The target is a head decoration protein, a kind of protein that sits on the outside of a bacteriophage capsid. The site combines an exposed strand with neighbouring aromatic and aliphatic side chains and a short stretch of helix.

Target sequence: MKRDRVEMIVPVDVSADMDAGTILEYDSTNHYYTAYSSGTPVAVLLEDVTAGQSPATAKVLFEGEIDEDDLASTPDEDVKAALRNVGIYVISTTNVNY

The starting binder is a 69-residue minibinder: MSEKERILAEYRQRLQEEYERQKRERPGLPKVIDVDAYLANIPPEMRPVVVEETHEFLEALRAARRREQ

Computed backbone of the complex, before any changes:
Amino acid sequence: MKRDRVEMIVPVDVSADMDAGTILEYDSTNHYYTAYSSGTPVAVLLEDVTAGQSPATAKVLFEGEIDEDDLASTPDEDVKAALRNVGIYVISTTNVNY
Amino acid sequence: MSEKERILAEYRQRLQEEYERQKRERPGLPKVIDVDAYLANIPPEMRPVVVEETHEFLEALRAARRREQ
């Protein structure tokens, strides 16, 4: 099974802190990626973002696998399905927590 | 063709060339594309337009991969 991985350093919402692993949606009004809330999950943040940082950019996962333990919040099945539709696969490679 | 249209056309070509270069030269490795570096070198008014173009590029890549499956 072959697995492509695509990461890009793109504009992100810096109005508040975002942790690495935050699931993102695209904001076509402000032209940046922001924390998923009501839109469509399309990406996952790969590094911490500090409110007000400059440059207002960060490394973002657009395609590939990501460990569920690396996500900032627990995605429900609808969110996991939306991520699969864009080529992001939430996996569990080591799930040994009690 | 306006200066803005030329900037976008050159950006699209640069994105495609970089994607293909990494695919050819780093097979099996993550493709890492630094859009921020490009944005720093263009007029601020063009940055929102270039970001939209980047998003469209990603959507096109996704569509192409689904066809290959």

Binder residues 31 to 36 run along target Arg5 to Ile9, pairing backbone to backbone, while the binder's third helix crosses target Tyr26, His31, Tyr33, Phe62 and Val86. Every structure and every effect on binding here comes from computation, not experiment. Each candidate is compared with the parent sequence, the best design up to that point, and every swap is in the binder.

We begin with Asp36→Glu + Glu68→Arg. Asp36 makes a backbone hydrogen bond to target Ile9 and rests on Thr57; Glu68 has no lasting contact. The model says the pair strengthens the interface, and it becomes the parent sequence. Glu36 keeps both contacts and also reaches target Pro55, while Arg68 stays free. The longer side chain may help, but neither swap is tested alone.

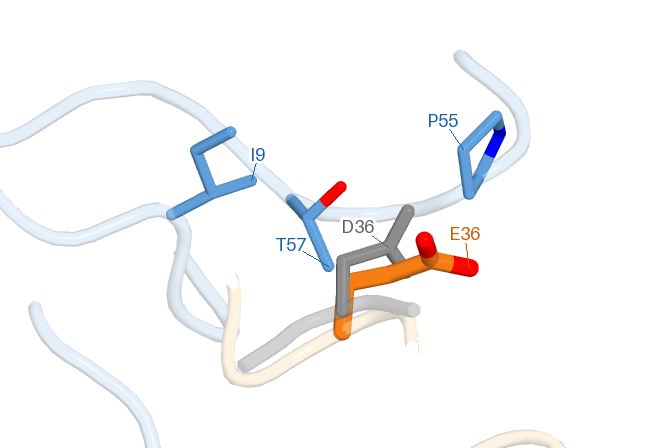
Asp36→Glu beside target Ile9, Pro55 and Thr57, with the old side chain gray, the new one orange and target residues blue. Only one of the repeated predictions is pictured each time, with dashes for its possible hydrogen bonds; only those that persist from model to model count as bonds in the text.

Leu39→Ala shortens a side chain that lies against target Pro11. In this variant, predicted recognition of the target is poorer. Ala39 no longer reaches the proline, and the binder also loses Glu36's bond to target Ile9 and Phe57's contact with target Met8. Leucine's nonpolar bulk probably helps seat the surrounding interface.

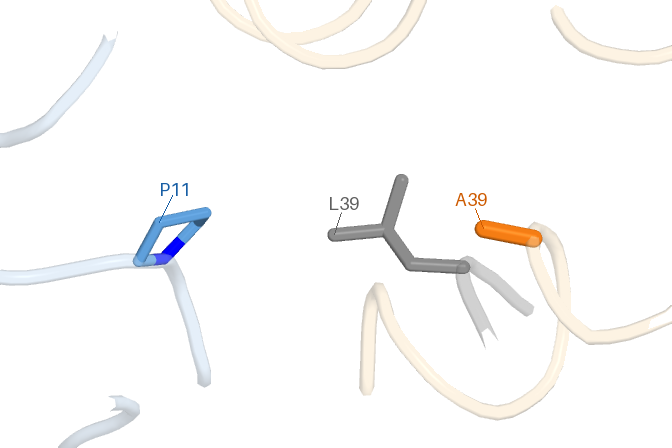
Leu39→Ala beside target Pro11.

Next comes Glu36→Phe + Arg62→Lys. Glu36 meets target Ile9, Pro55 and Thr57; Arg62 hydrogen-bonds to the backbone of target Val42, Phe62 and Val86. Carrying both swaps, the modelled complex appears far less stable than the parent. The binder cannot be placed reliably, so new contacts are unknown. A bulky ring and fewer hydrogen-bond donors are both possible causes.

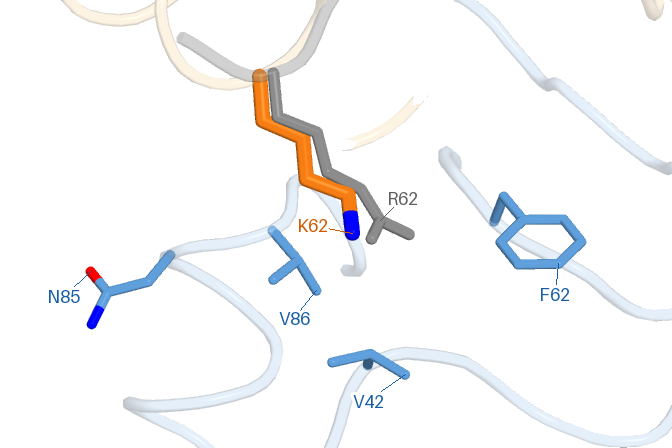
Arg62→Lys among target Val42, Phe62, Asn85 and Val86.

Pro30→Gln changes the loop residue just before the binder's strand, which leans on target Arg5. Applied to the parent sequence, it is predicted to disfavor binding. Gln30 touches both Arg5 and Glu7 of the target, so lost contact is not the explanation. Proline's ring restricts the backbone and may hold the strand ready to pair.

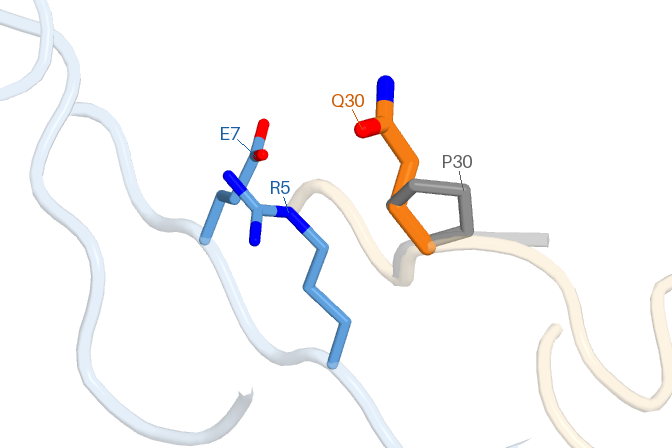
Pro30→Gln beside target Arg5 and Glu7.

Consider Lys31→Phe + Val35→Ala. Lys31 forms a salt bridge with target Asp4 and backbone bonds with Arg5 and Glu7; Val35 bonds to target Ile9 and nestles against Val10. The model says the pair greatly weakens the interface, and it finds no dependable arrangement. Phenylalanine may crowd the strand, or alanine may leave a gap.

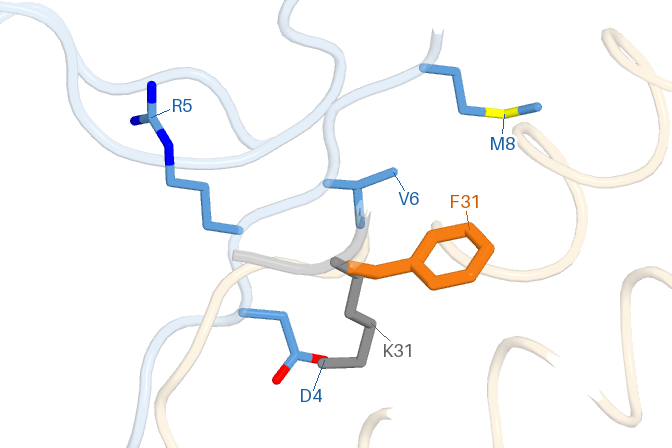
Lys31→Phe near target Asp4, Arg5, Val6 and Met8.

In Pro30→Glu + Arg66→Val, the proline adjoins target Arg5, and the arginine hydrogen-bonds to the backbone of target Asn85. Predicted recognition in this variant is much poorer, with no trustworthy binding geometry. Loosening the loop could again matter, but valine also cannot make arginine's hydrogen bond, and the two effects cannot be separated.

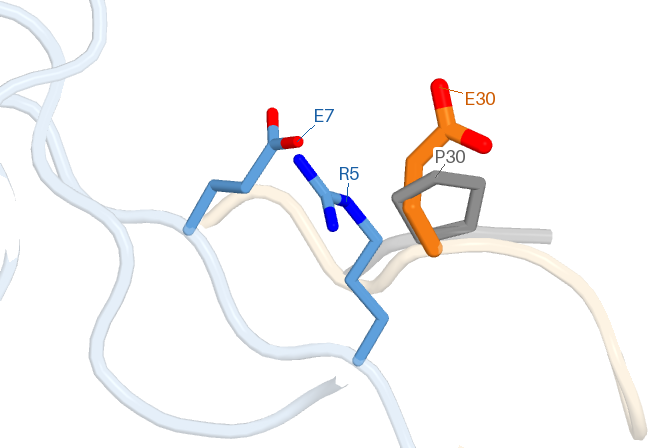
Pro30→Glu beside target Arg5 and Glu7.

Lys31→Val replaces the lysine that pairs with target Asp4 and bonds through its backbone to Arg5 and Glu7. Carrying it, the modelled complex appears more stable, and the swap is kept. Val31 preserves the backbone bonds and touches target Val6, while binder Lys23 takes over the salt bridge. Valine's branched, nonpolar side chain favors strand geometry, which probably suits this position.

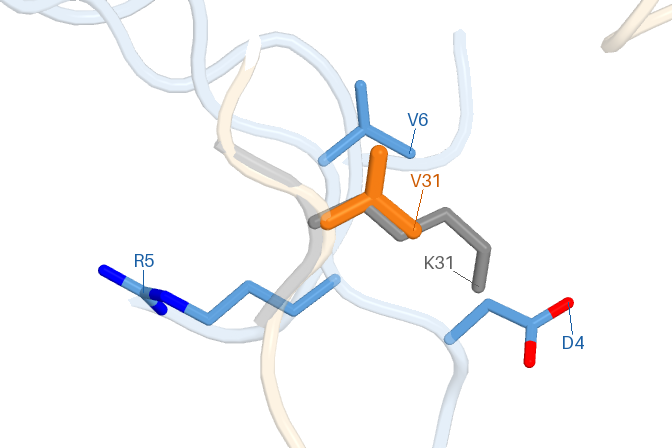
Lys31→Val beside target Asp4, Arg5 and Val6.

Now take Val31→Leu + His55→Ala. Val31 pairs with the target strand beside Val6; His55 lies against target Tyr26 and hydrogen-bonds to Tyr33. Applied to the parent sequence, the pair is predicted to disfavor binding strongly, and the binder's placement becomes uncertain. Alanine cannot supply histidine's ring or hydrogen bond, though leucine's different shape may also contribute.

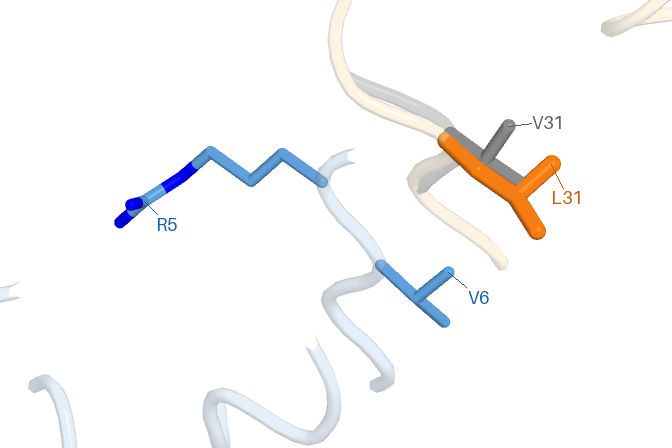
Val31→Leu beside target Arg5 and Val6.

Lys4→Glu reverses a charge in the binder's first helix, at a position that does not engage the target. The model says it greatly weakens the interface. Glu4 is equally detached, and the only addition is a contact between binder Arg65 and target Asp4. The contacts do not explain the loss.

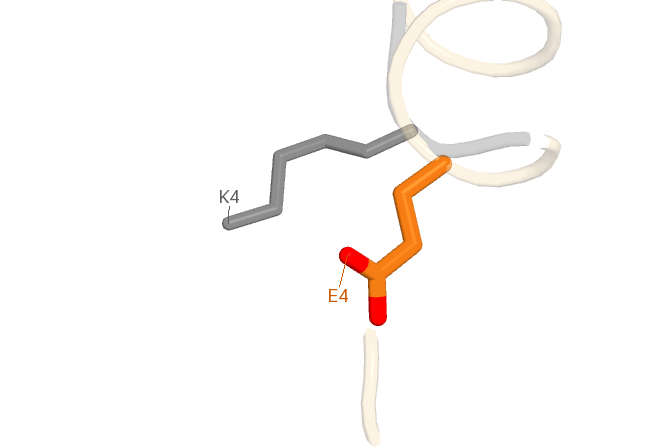
Lys4→Glu, with no target residue close enough to draw.

Val31→Ser puts a small polar residue where valine touches target Val6 and pairs with Arg5 and Glu7. In this variant, predicted recognition is much poorer. Ser31 retains all those contacts, so the difference probably lies in their quality: serine buries less nonpolar surface and favors a strand less than valine does.

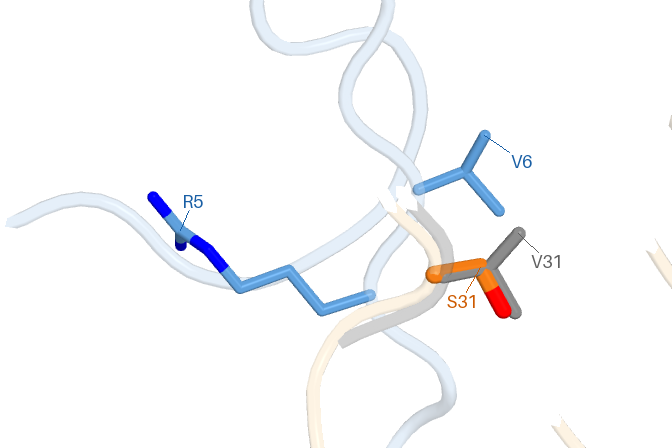
Val31→Ser beside target Arg5 and Val6.

Arg62→Lys now appears alone. In this parent, Arg62 rests on target Val86 and bonds to the backbone of Val42 and Val86. Carrying lysine, the modelled complex appears less stable. Lys62 still touches Val86 but loses the hydrogen bonds. The charge is unchanged, which suggests that arginine's broad guanidinium group matters because it can reach several carbonyls at once.

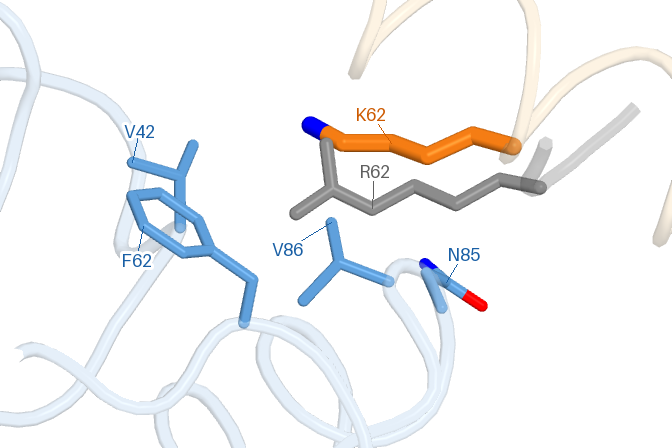
Arg62→Lys among target Val42, Phe62, Asn85 and Val86.

Glu53→Thr alters a third-helix position with no persistent target contact. Applied to the parent sequence, it is predicted to favor binding and is carried forward. Thr53 makes no contact either. Removing a negative charge might help against this acidic target, but nothing at the interface shows the cause.

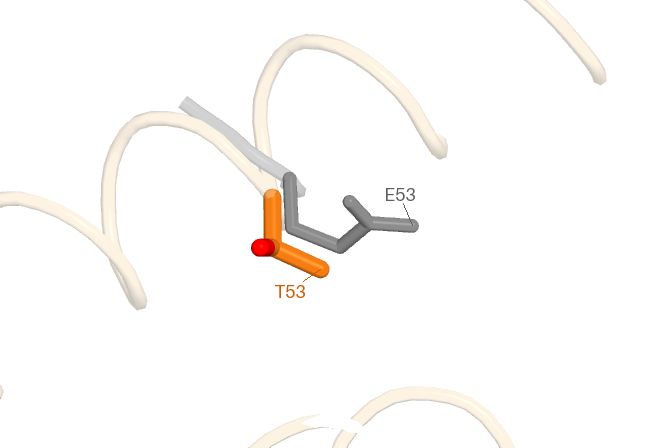
Glu53→Thr, with no target residue close enough to draw.

In Glu17→Arg + Leu58→Val, the glutamate is clear of the target, while the leucine sits against target Met8 and Phe62. The model says the pair strengthens the interface, and both swaps join the parent sequence. Arg17 stays unengaged, and Val58 keeps only the Phe62 contact. A smaller side chain might fit better, or the charge reversal might be responsible.

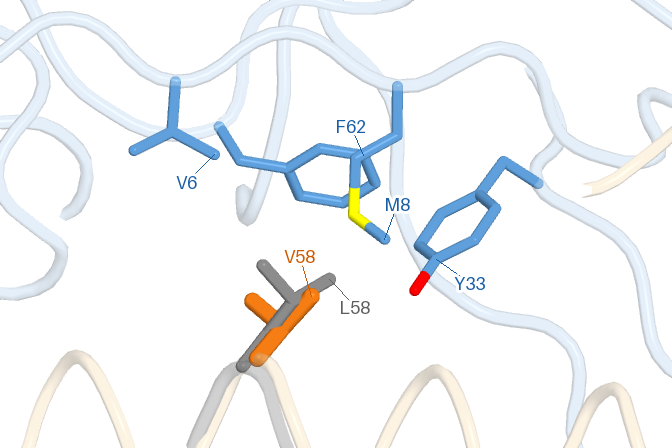
Leu58→Val among target Val6, Met8, Tyr33 and Phe62.

Ile33→Ser + Glu36→Leu changes two residues along the paired backbone. Ile33 bonds to target Glu7 and Ile9 and covers Met8; Glu36 meets target Ile9, Pro55 and Thr57. Predicted recognition in this variant is much poorer, and no convincing complex forms. Serine would cover the methionine poorly, though leucine at 36 may share the responsibility.

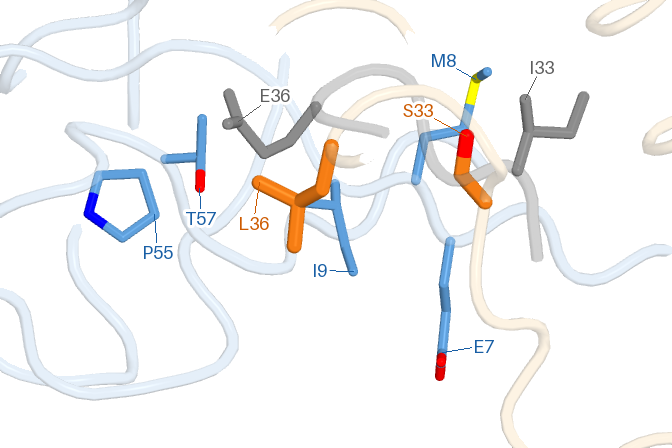
Ile33→Ser + Glu36→Leu beside target Glu7, Met8, Ile9, Pro55 and Thr57.

At the binder's C-terminal end comes Arg65→Tyr + Gln69→Leu. Arg65 forms a salt bridge with target Glu63 and bonds to the Asn85 backbone; Gln69 grazes target Tyr89. Carrying both, the modelled complex appears far less stable. Tyr65 touches target Arg3 and Glu63 and hydrogen-bonds to Asp4, while Leu69 is free. Losing arginine's charge and backbone bond may outweigh the new contacts, although neither swap is isolated.

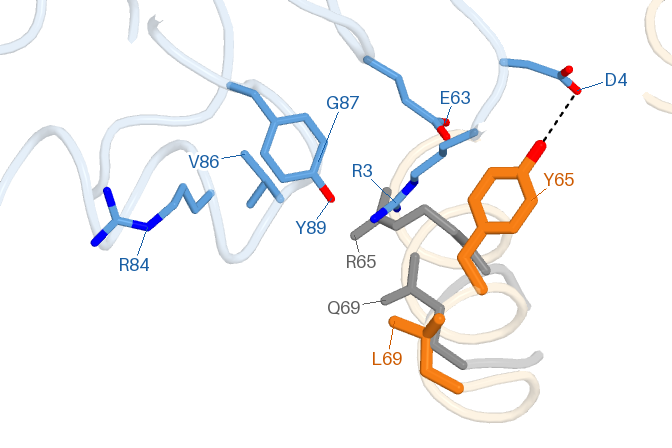
Arg65→Tyr + Gln69→Leu near target Arg3, Asp4, Glu63, Arg84, Val86, Gly87 and Tyr89.

Arg66→Pro replaces a helical residue that by now only brushes target Asn85. Applied to the parent sequence, it is predicted to disfavor binding. Pro66 holds no contact with the target. Proline lacks the backbone hydrogen a helix needs, so it may distort the turn carrying binder Arg62 and Arg65.

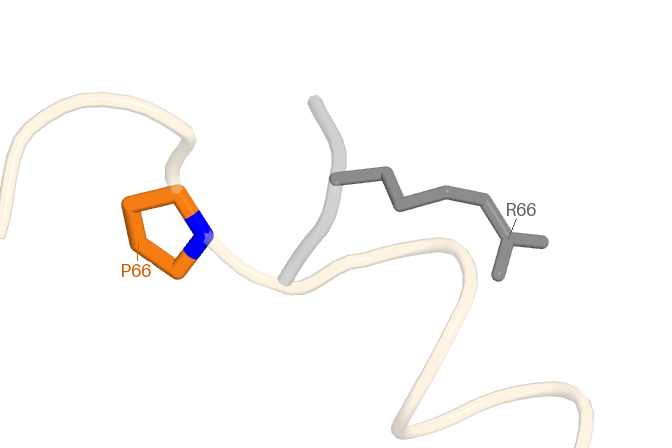
Arg66→Pro, with the old binder laid onto the new pose and no target residue close enough to draw.

Pro48→Phe enlarges a third-helix residue that rests against target His31. The model says it greatly weakens the interface. Phe48 still touches His31, so the contacts offer no explanation. The larger ring may fit badly, or the helix may depend on proline's rigidity here.

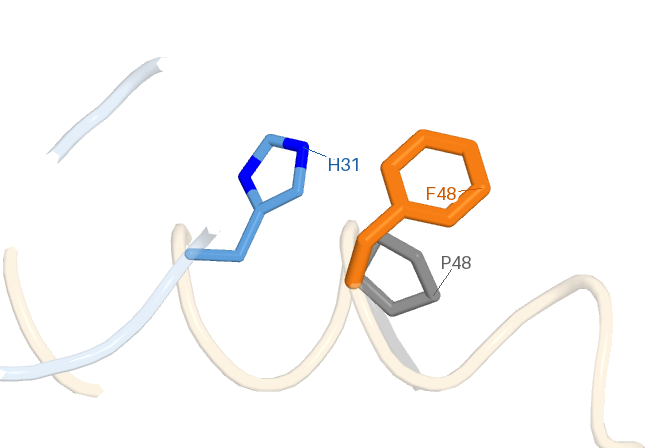
Pro48→Phe beside target His31.

Lys23→Arg modifies the binder's salt bridge to target Asp4. In this variant, predicted recognition is essentially intact, and the parent sequence stays as it is. Arg23 forms the same bridge, suggesting that either positive side chain serves here, unlike at position 62.

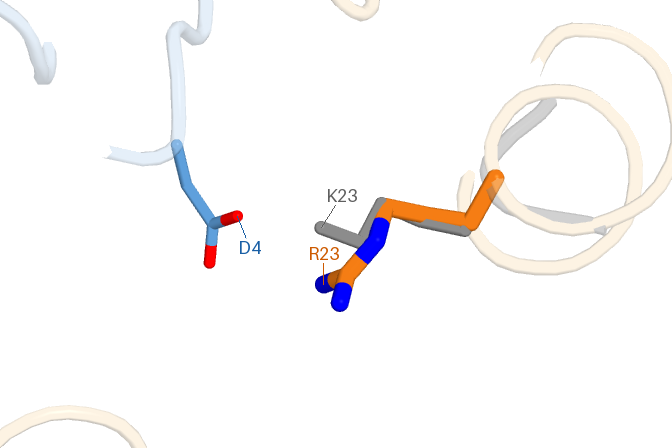
Lys23→Arg beside target Asp4.

Val49→Gly removes a third-helix side chain that does not engage the target. Carrying it, the modelled complex appears more stable, and the swap is kept. Gly49 makes no contact, and binder Arg65 loses its salt bridge to target Glu63, so that bridge seems dispensable. The helix may settle differently, but the contacts do not account for the gain.

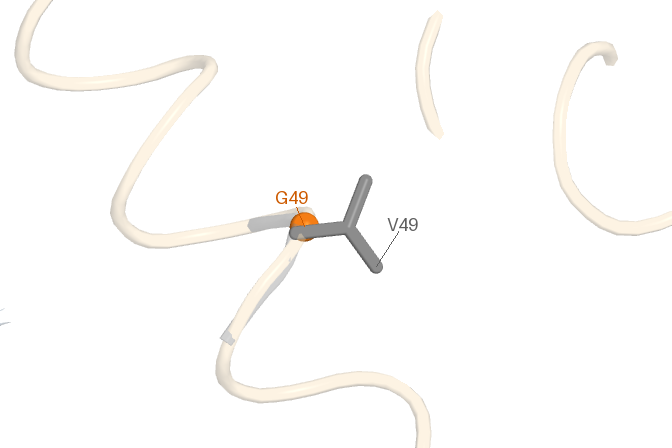
Val49→Gly, with no target residue close enough to draw.

That candidate is the best overall, with a confidently modelled interface and far better predicted binding than the start. It carries Glu17→Arg + Lys31→Val + Asp36→Glu + Val49→Gly + Glu53→Thr + Leu58→Val + Glu68→Arg.

Final sequence: MSEKERILAEYRQRLQREYERQKRERPGLPVVIDVEAYLANIPPEMRPGVVETTHEFVEALRAARRRRQ

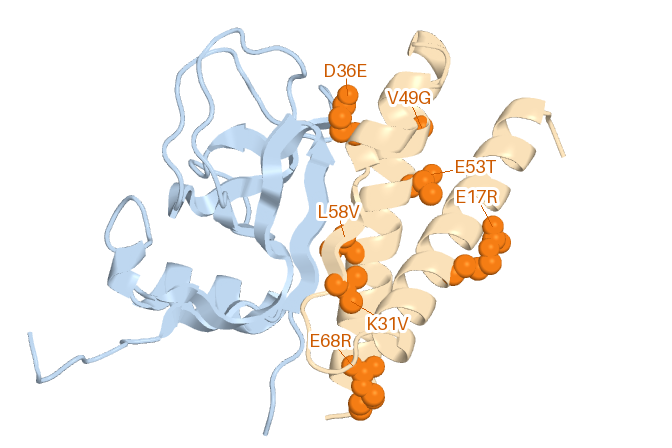
The whole final complex, with the target pale blue, the binder pale orange and side chains that differ from the start as orange spheres.

What does this target want? The predictions favor backbone pairing with target Arg5, Glu7 and Ile9, entered through a rigid Pro30 and supported by branched, nonpolar Val31. The best design also keeps Ile33 and Val35 against target Met8 and Val10, and Glu36 by Pro55 and Thr57, though these are only varied alongside other swaps. Binder Leu39 supplies nonpolar bulk at target Pro11, and either lysine or arginine at 23 meets target Asp4.

Along the third helix, the predictions favor compact Pro48 at target His31 and Arg62 donating hydrogen bonds to the target backbone around Val86. With less direct evidence, they support His55 between target Tyr26 and Tyr33, a modest aliphatic residue at 58 against target Phe62, and Arg65 bonding to target Asn85 and Tyr89.

They argue against serine at binder position 31, alanine at 39, phenylalanine at 48, lysine at 62, proline at 66 and replacing Pro30. Positions away from the interface count too: the predictions favor Gly49 and Thr53 and strongly disfavor glutamate at binder position 4, for reasons the contacts leave open.